Fitting a minibinder to a macroglobulin domain-containing protein

The chemical problem at this site is to cover a mixed surface, where aromatic rings lie among hydroxyl groups, exposed backbone and charged side chains. Rings offer nonpolar contact, while polar groups generally need a new hydrogen-bond partner when they lose their water. The target is a macroglobulin domain-containing protein from Ktedonobacterales, possibly one domain of it, and the binder is a helical protein of 93 residues. Every structure and binding outcome here is a computer prediction, not a measurement.

Target sequence: MPEVPKYRCGAWTSTSAPGAYGSITIYAKLTKDVTGVSGAMAQAVIHFKDSDVTLDARPVSDAGGYVNFALPLQGRQPRLSAATIDINFSVQGQTVHCSQAFFTPQ

Starting binder: MNREEIRRFAERFRELFAILAEAADKTDKPHLKPFVNNVQEILEQLEAALDEEDEEDEEDEDEGAEAYISELYRRLEFLEEQLEEFLEERRRD

A model of the two together, with the target as the first chain:
Amino acid sequence: MPEVPKYRCGAWTSTSAPGAYGSITIYAKLTKDVTGVSGAMAQAVIHFKDSDVTLDARPVSDAGGYVNFALPLQGRQPRLSAATIDINFSVQGQTVHCSQAFFTPQ
Amino acid sequence: MNREEIRRFAERFRELFAILAEAADKTDKPHLKPFVNNVQEILEQLEAALDEEDEEDEEDEDEGAEAYISELYRRLEFLEEQLEEFLEERRRD
């Protein structure tokens, strides 16, 4: 009897401690049974202290299951205050939520 | 989530992470180095906070320090699944 495939999704940033007016790259990887899932469209929501921002970009996962987003901070998150990032992928008509990513501007 | 449990978690995490970090130095996969850098930053901060000079000072309990340690632990916990996945991927290569 075949095992039921399990989607996994991780998310991380280029640095957890960016400059408040700097930029970060947000990475995510979607896998199914440890194999990258290509062709899945991703969305990112940034939870700043005073607002939630859904990025306009909708990158599609590559052969390894990876996407990335560019995020200029522009002072939108106070220094020493952690922001969180929620990423999801659309695959086979369902939404797969990644583990939450973080950053704390310096 | 007492301090000793978090310390044991950090030690286990460091062992697994060391394997991945060594492998990352030998590859040109562009996504792996940012992941290793992110984990290294958080793990070093957690280890430093756990090894605080006055770690037995119960009279001056620092609620900010305990919240900080808990936050760092939670961040690593979110990254743990991805770390294990990278290590499994390496074994298949």

The binder meets the target with its second helix, which includes positions 31 to 42, and its third, which includes positions 71 to 89. Every replacement is made in the binder, and each trial is built on and compared with the running best, initially the starting design.

Trial 1. Problem: Binder Q82 touches target G10 and W12 and hydrogen-bonds to the G10 backbone. How would Q to L at position 82 change engagement? Solution: Predicted engagement is about the same, and the running best stands. Leucine keeps both neighbours and reaches target K29, but the hydrogen bond goes, as do some contacts of binder F78 and E88. Gains and losses may cancel.

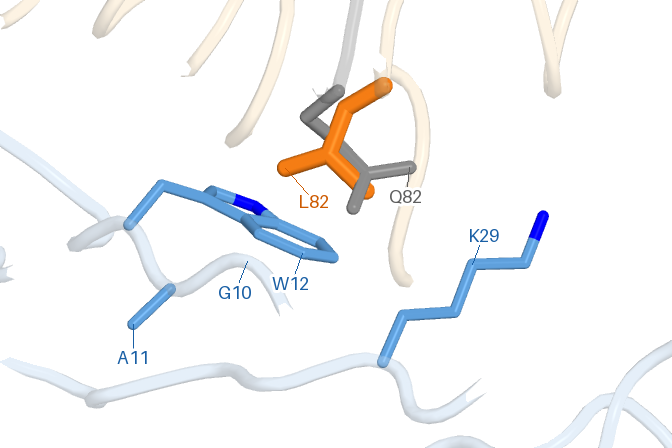
Q to L at position 82 near target G10, A11, W12 and K29, with the old side chain gray, the new one orange and target residues blue. In every panel, a dashed line is a polar contact in that particular model; the text follows the consensus of the predictions, so the two can differ.

Trial 2. Problem: Binder E41 hydrogen-bonds to target loop residues T15 and S16, including the S16 backbone. Would E to R at position 41 mature affinity? Solution: No, predicted affinity erodes, and the replacement is dropped. No reliable bound arrangement emerges. Arginine is longer and donates hydrogen bonds where glutamate accepts them, so it probably fits this loop poorly.

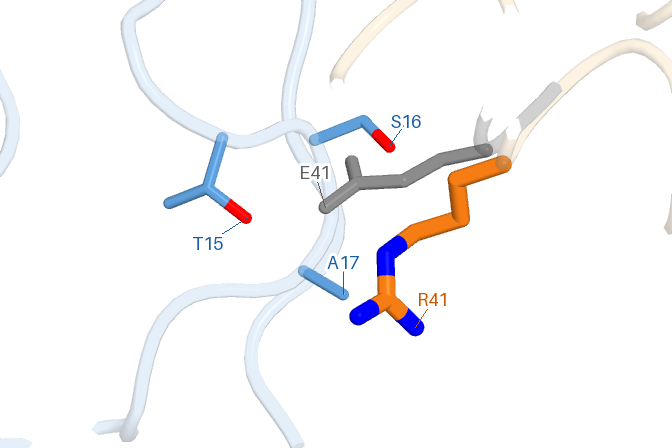
E to R at position 41, beside target T15, S16 and A17.

Trial 3. Problem: Binder R75 rests against target F102 and hydrogen-bonds to T104. Does R to Q at position 75 help or harm? Solution: It helps predicted binding greatly, and this becomes the running best. Glutamine keeps the F102 contact without the T104 bond. Elsewhere, binder E85 reaches target R8 and binder F86 reaches target K29, while a few other contacts lapse. A shorter, neutral side chain may sit more easily by the ring, though the contacts do not explain so large a gain.

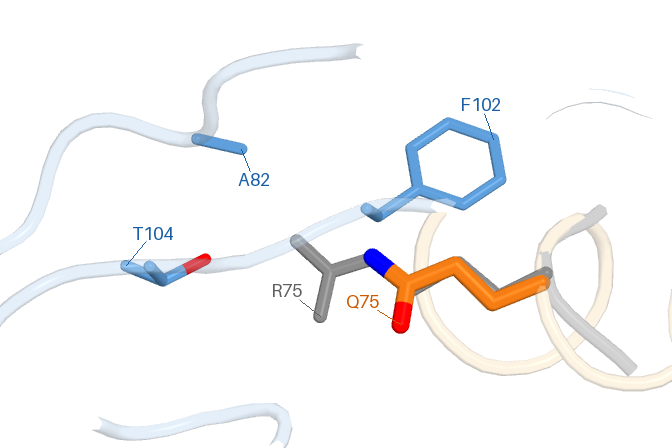
R to Q at position 75, with target A82, F102 and T104.

Trial 4. Problem: Binder E41 bonds to target T15 and S16, binder E71 grazes target F102, and binder E88 touches target V34. What are E to I at position 41, E to H at 71 and E to P at 88 likely to do together? Solution: They are predicted to diminish binding sharply and are discarded. The complex cannot be placed with confidence. Isoleucine lacks hydrogen-bonding groups and proline tends to disrupt helices, but neither can be singled out.

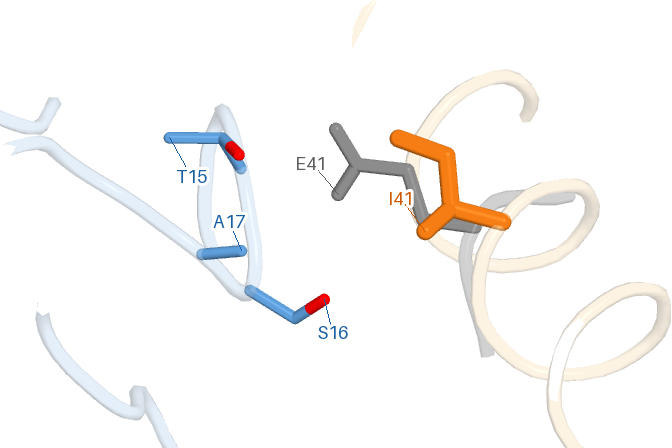
E to I at position 41, laid onto the earlier design's pose near target T15, S16 and A17.

Trial 5. Problem: Binder F35 contacts target W12, binder I42 contacts target S16, and binder E89 forms a salt bridge with target K29. How would F to Y at position 35, I to V at 42 and E to D at 89 change engagement? Solution: Predicted engagement weakens greatly, so none is kept. No dependable pose remains. Each replacement looks conservative, yet an added hydroxyl and shortened side chains could together spoil a close fit.

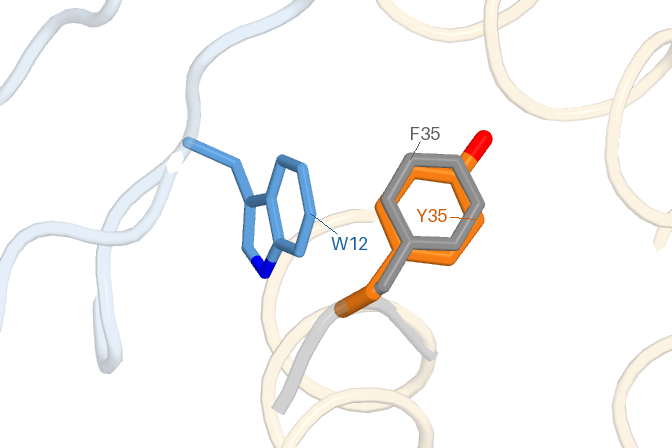
F to Y at position 35, next to target W12.

Trial 6. Problem: Binder Q82 bonds to the backbone of target G10 and lies against W12. Would Q to M at position 82 mature affinity? Solution: No, predicted affinity falls steeply, and glutamine stays. Methionine touches target G10, W12 and K29 without the hydrogen bond, and binder E85 loses target R8. Leucine makes the same contacts at no clear cost in trial 1, on a different background, so the missing bond alone does not explain the drop.

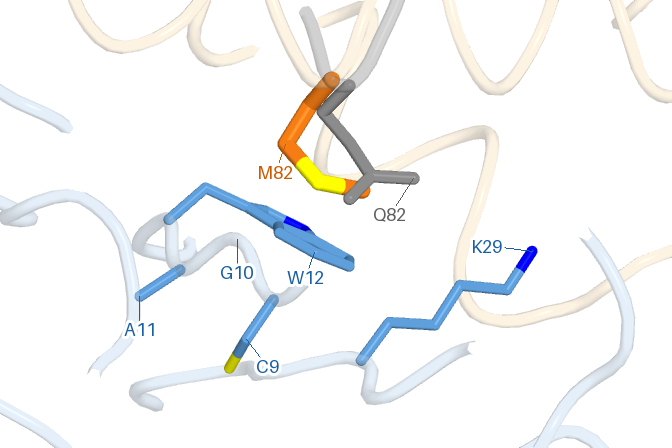
Q to M at position 82, among target C9, G10, A11, W12 and K29.

Trial 7. Problem: Binder F35, E88 and E89 meet target W12, V34 and K29, respectively. Do F to Q at position 35, E to D at 88 and E to N at 89 help or harm? Solution: They do great harm to predicted binding and are set aside. The binder finds no convincing placement. Removing both an aromatic partner for W12 and a negative charge for K29 is a plausible cause, with the shares unknown.

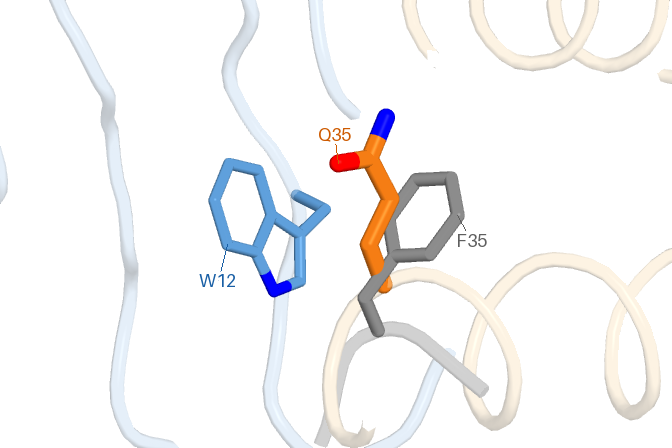
F to Q at position 35, beside target W12.

Trial 8. Problem: Binder P34 touches target Y27, binder Q82 meets target G10 and W12, and binder F86 lies against target W12, K29 and Y66. What are P to L at position 34, Q to L at 82 and F to M at 86 likely to do? Solution: Expected binding diminishes greatly, and the running best stands. The pose becomes uncertain. L82 alone is tolerated in the starting design, which casts suspicion on the other replacements without proving either responsible.

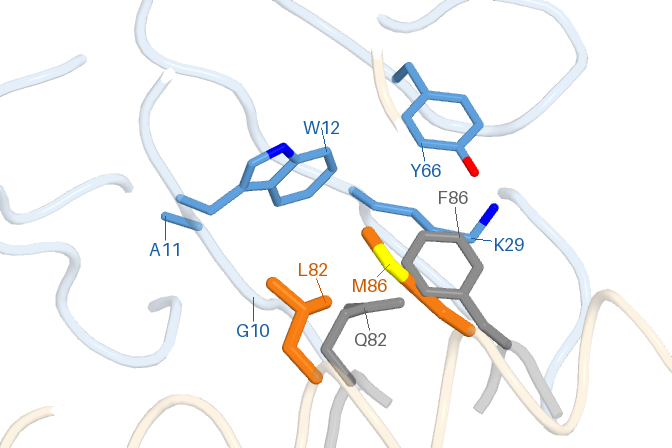
Q to L at position 82 and F to M at 86, with target G10, A11, W12, K29 and Y66.

Trial 9. Problem: Binder F35 sits against the ring of target W12. How would F to L at position 35 change engagement? Solution: Predicted engagement is far weaker, so phenylalanine stays. No trustworthy complex forms. Leucine is also nonpolar, which suggests that the size and flat shape of the phenyl ring matter here.

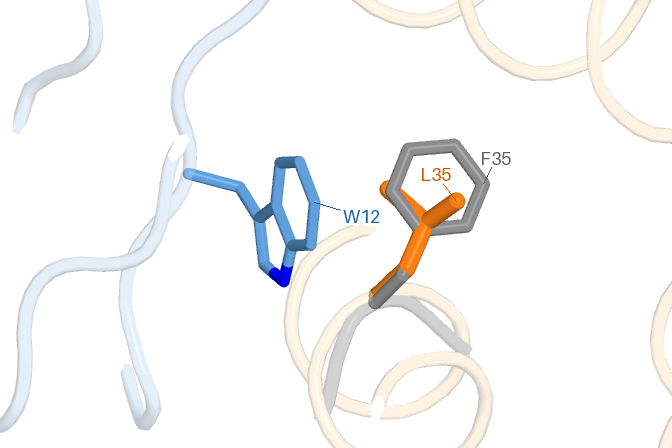
F to L at position 35, next to target W12.

Trial 10. Problem: Binder F78 touches target S99 and F102. Would F to E at position 78 mature affinity? Solution: No, predicted affinity erodes, and the replacement is dropped. Glutamate still touches F102 and bonds to the target Q100 backbone, and binder E81 gains a salt bridge to target R8. However, binder Q82 loses its bond to target G10, and binder F86 loses target K29. The new polar contacts apparently fail to repay these losses and the missing ring.

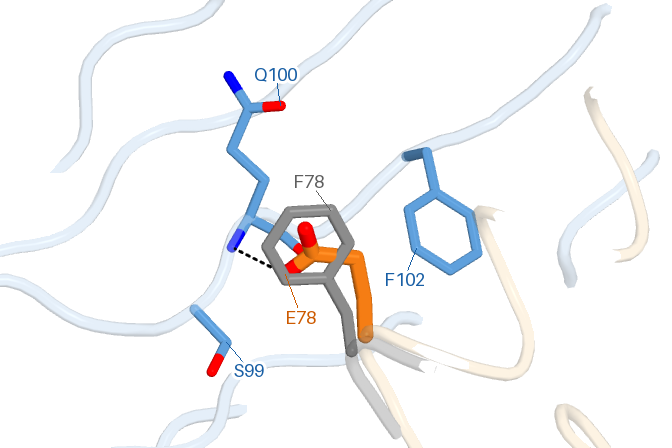
F to E at position 78, near target S99, Q100 and F102.

Trial 11. Problem: Binder N37 bonds to the target S14 backbone. Binder E85 bonds to target T31 and touches R8 and V34, and binder E88 also touches V34. Do N to D at position 37, E to D at 85 and E to F at 88 help or harm? Solution: They harm predicted binding severely and are discarded. No reliable pose results. Aspartate may lack the hydrogen-bond donor needed at 37 or the reach needed at 85, but the effects cannot be separated.

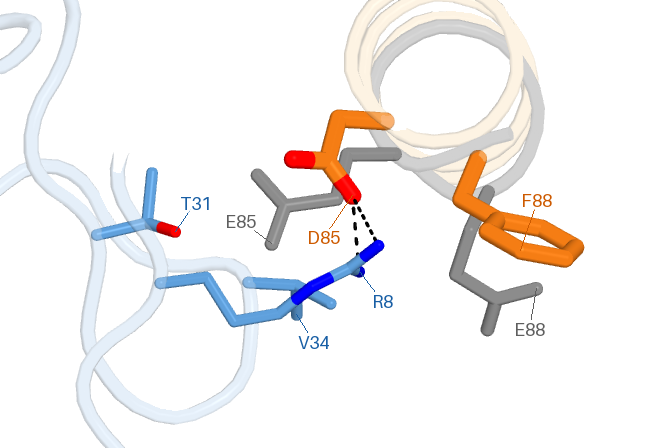
E to D at position 85 and E to F at 88, with target R8, T31 and V34.

Trial 12. Problem: Binder Q75 and F78 both touch target F102, F78 also meets target S99, and binder E85 contacts target R8, T31 and V34. What are Q to R at position 75, F to M at 78 and E to Y at 85 likely to do? Solution: Predicted binding diminishes sharply, and none is kept. The binder's placement is left in doubt. Restoring arginine undoes the replacement from trial 3 and probably contributes, though the others may too.

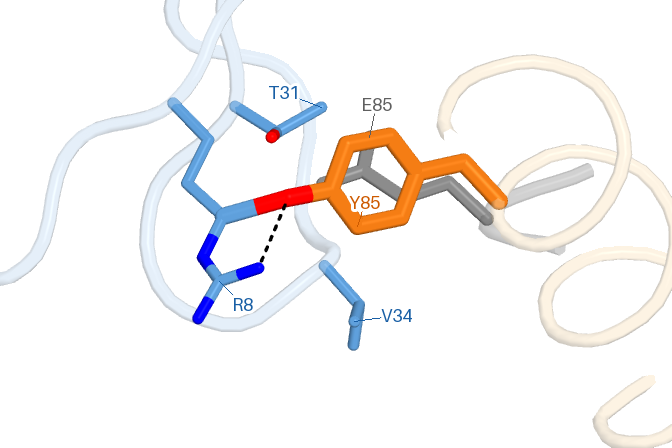
E to Y at position 85, beside target R8, T31 and V34.

Trial 13. Problem: Binder P34 touches target Y27, binder L79 brushes target A11 and W12, and binder E85 contacts target R8, T31 and V34. How would P to A at position 34, L to T at 79 and E to G at 85 change engagement? Solution: Predicted engagement weakens greatly, and the running best stands. The binder shifts: alanine still touches Y27, but T79 and G85 make no lasting contact, and binder Q75 leaves target F102. Lost side-chain contacts and a less stable third helix could both contribute.

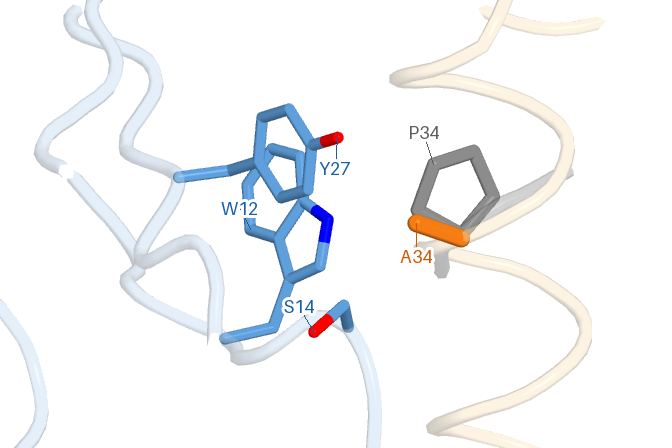
P to A at position 34, near target W12, S14 and Y27.

Trial 14. Problem: Binder E41 hydrogen-bonds to target T15 and S16. Would E to Y at position 41 mature affinity? Solution: No, predicted affinity drops steeply, and glutamate stays. No credible bound arrangement appears. Tyrosine can form hydrogen bonds, but its bulky ring probably cannot present the hydroxyl where the loop needs it.

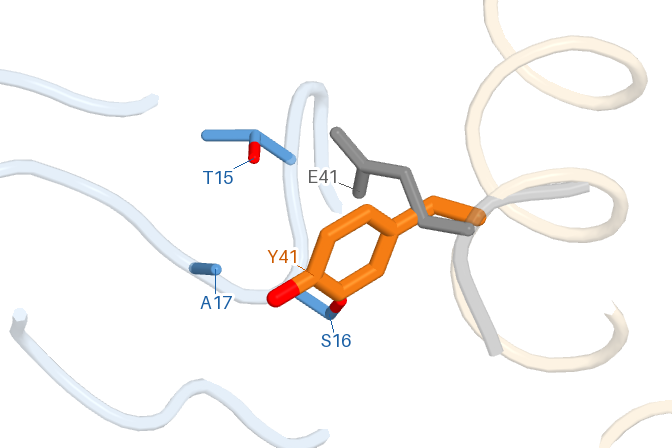
E to Y at position 41, laid onto the earlier design's pose beside target T15, S16 and A17.

Trial 15. Problem: Binder E15, in the first helix, and binder V36 have no lasting target contact, while binder E71 only skims target F102. Do E to R at position 15, V to A at 36 and E to F at 71 help or harm? Solution: They help predicted binding, and all three enter the running best. Binder R15 and A36 stay off the interface, whereas F71 lies against target A82, T84 and F102. Binder I42 also reaches F102 as binder F78 loses it. Added nonpolar coverage is a plausible reason, but no trial isolates F71.

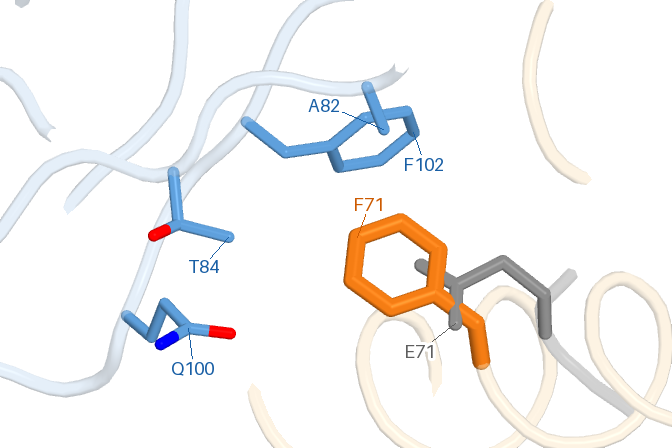
E to F at position 71, with target A82, T84, Q100 and F102.

Trial 16. Problem: Binder L79 makes only glancing contact with target A11 and W12. What is L to K at position 79 likely to do? Solution: Likely little, as predicted binding is about level, and leucine stays. Lysine lies along W12 and bonds to the backbones of target A11 and Q100. The cost of drawing its charge out of water may offset those bonds.

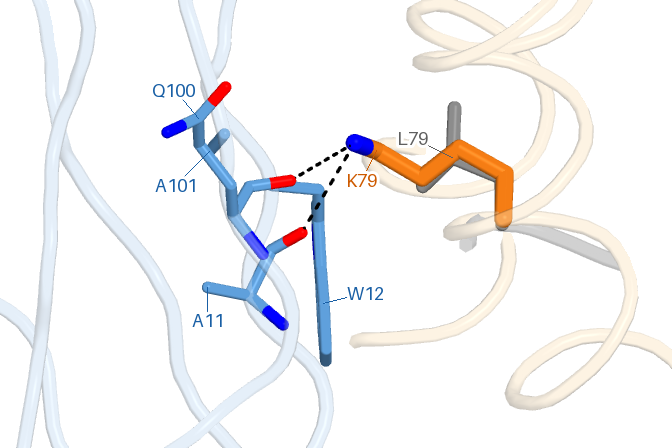
L to K at position 79, among target A11, W12, Q100 and A101.

Trial 17. Problem: Binder P34 rests against target Y27. How would P to L at position 34 change engagement? Solution: Predicted engagement is much weaker, so proline stays. No well-defined pose survives. Leucine may crowd a space that suits compact proline, or alter the local backbone. This replacement could also account for the loss in trial 8.

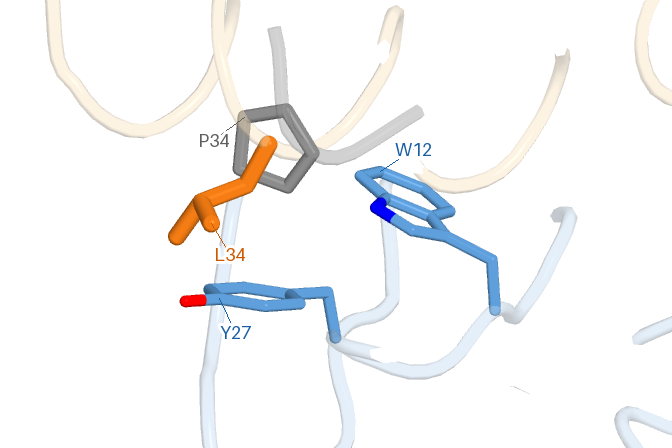
P to L at position 34, near target W12 and Y27.

Trial 18. Problem: Binder E41 bonds to the side chains of target T15 and S16 and to the S16 backbone. Would E to Q at position 41 mature affinity? Solution: No, predicted affinity stays roughly flat, and the running best stands. Glutamine reproduces the same contacts. Set beside arginine and tyrosine, it suggests that length and hydrogen-bond geometry matter more than negative charge.

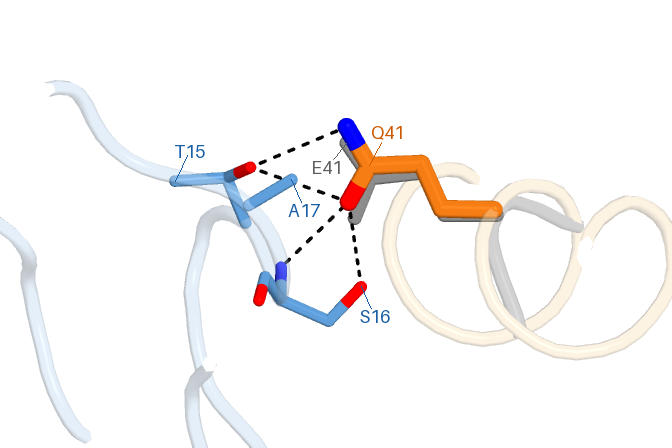
E to Q at position 41, beside target T15, S16 and A17.

Trial 19. Problem: Binder F35 contacts target W12. Does F to S at position 35 help or harm? Solution: It harms predicted binding greatly and is dropped. The complex has no dependable arrangement. Small, polar serine probably leaves the tryptophan uncovered, consistent with a need for the phenyl ring.

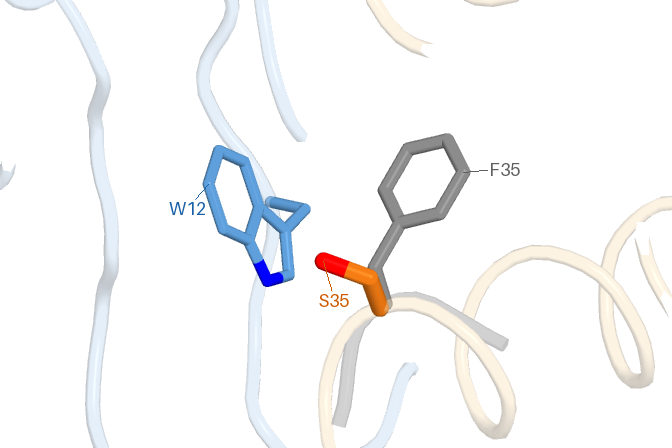
F to S at position 35, next to target W12.

The overall best comes from trial 15 and is predicted, with a confident interface, to bind far better than the start. It carries E to R at position 15, V to A at 36, E to F at 71 and R to Q at 75.

Final binder: MNREEIRRFAERFRRLFAILAEAADKTDKPHLKPFANNVQEILEQLEAALDEEDEEDEEDEDEGAEAYISFLYRQLEFLEEQLEEFLEERRRD

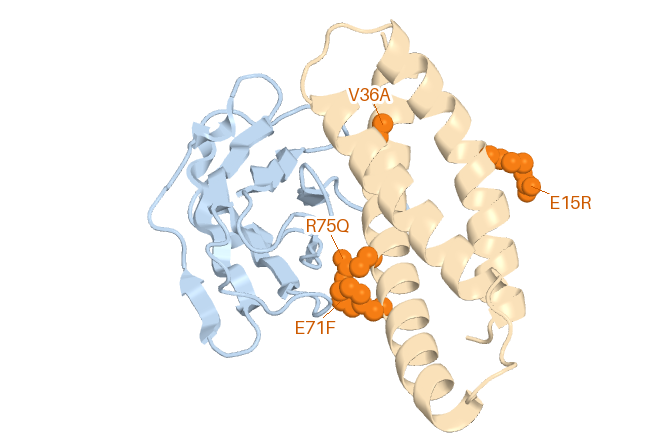
The whole final complex, with the target pale blue, the binder pale orange and side chains that differ from the start shown as orange spheres.

The predictions favor a binder that covers the target's aromatic residues with closely fitting side chains. Binder F35 and F86 meet target W12, and compact binder P34 meets target Y27. Binder I42, F71, L72 and Q75 surround target F102. Glutamine is clearly preferred to arginine at 75, while the support for F71 comes from a combined trial. Binder F78, beside target S99 and Q100, fares better than glutamate.

Around these contacts, the predictions favor polar groups of the right reach: glutamate or glutamine at binder position 41 for target T15 and S16, and glutamine at 82 for the target G10 backbone, although leucine is tolerated there in the starting design. The best design also pairs binder N37 and N38 with target S14 and T13, binder E85 with target T31, and binder E89 with target K29, none tested alone.

The predictions argue against leucine or serine at binder position 35, leucine at 34, arginine or tyrosine at 41, and methionine at 82. They also give no reason to add hydrogen bonds for their own sake, since the new ones at 78 and 79 bring no expected gain in binding.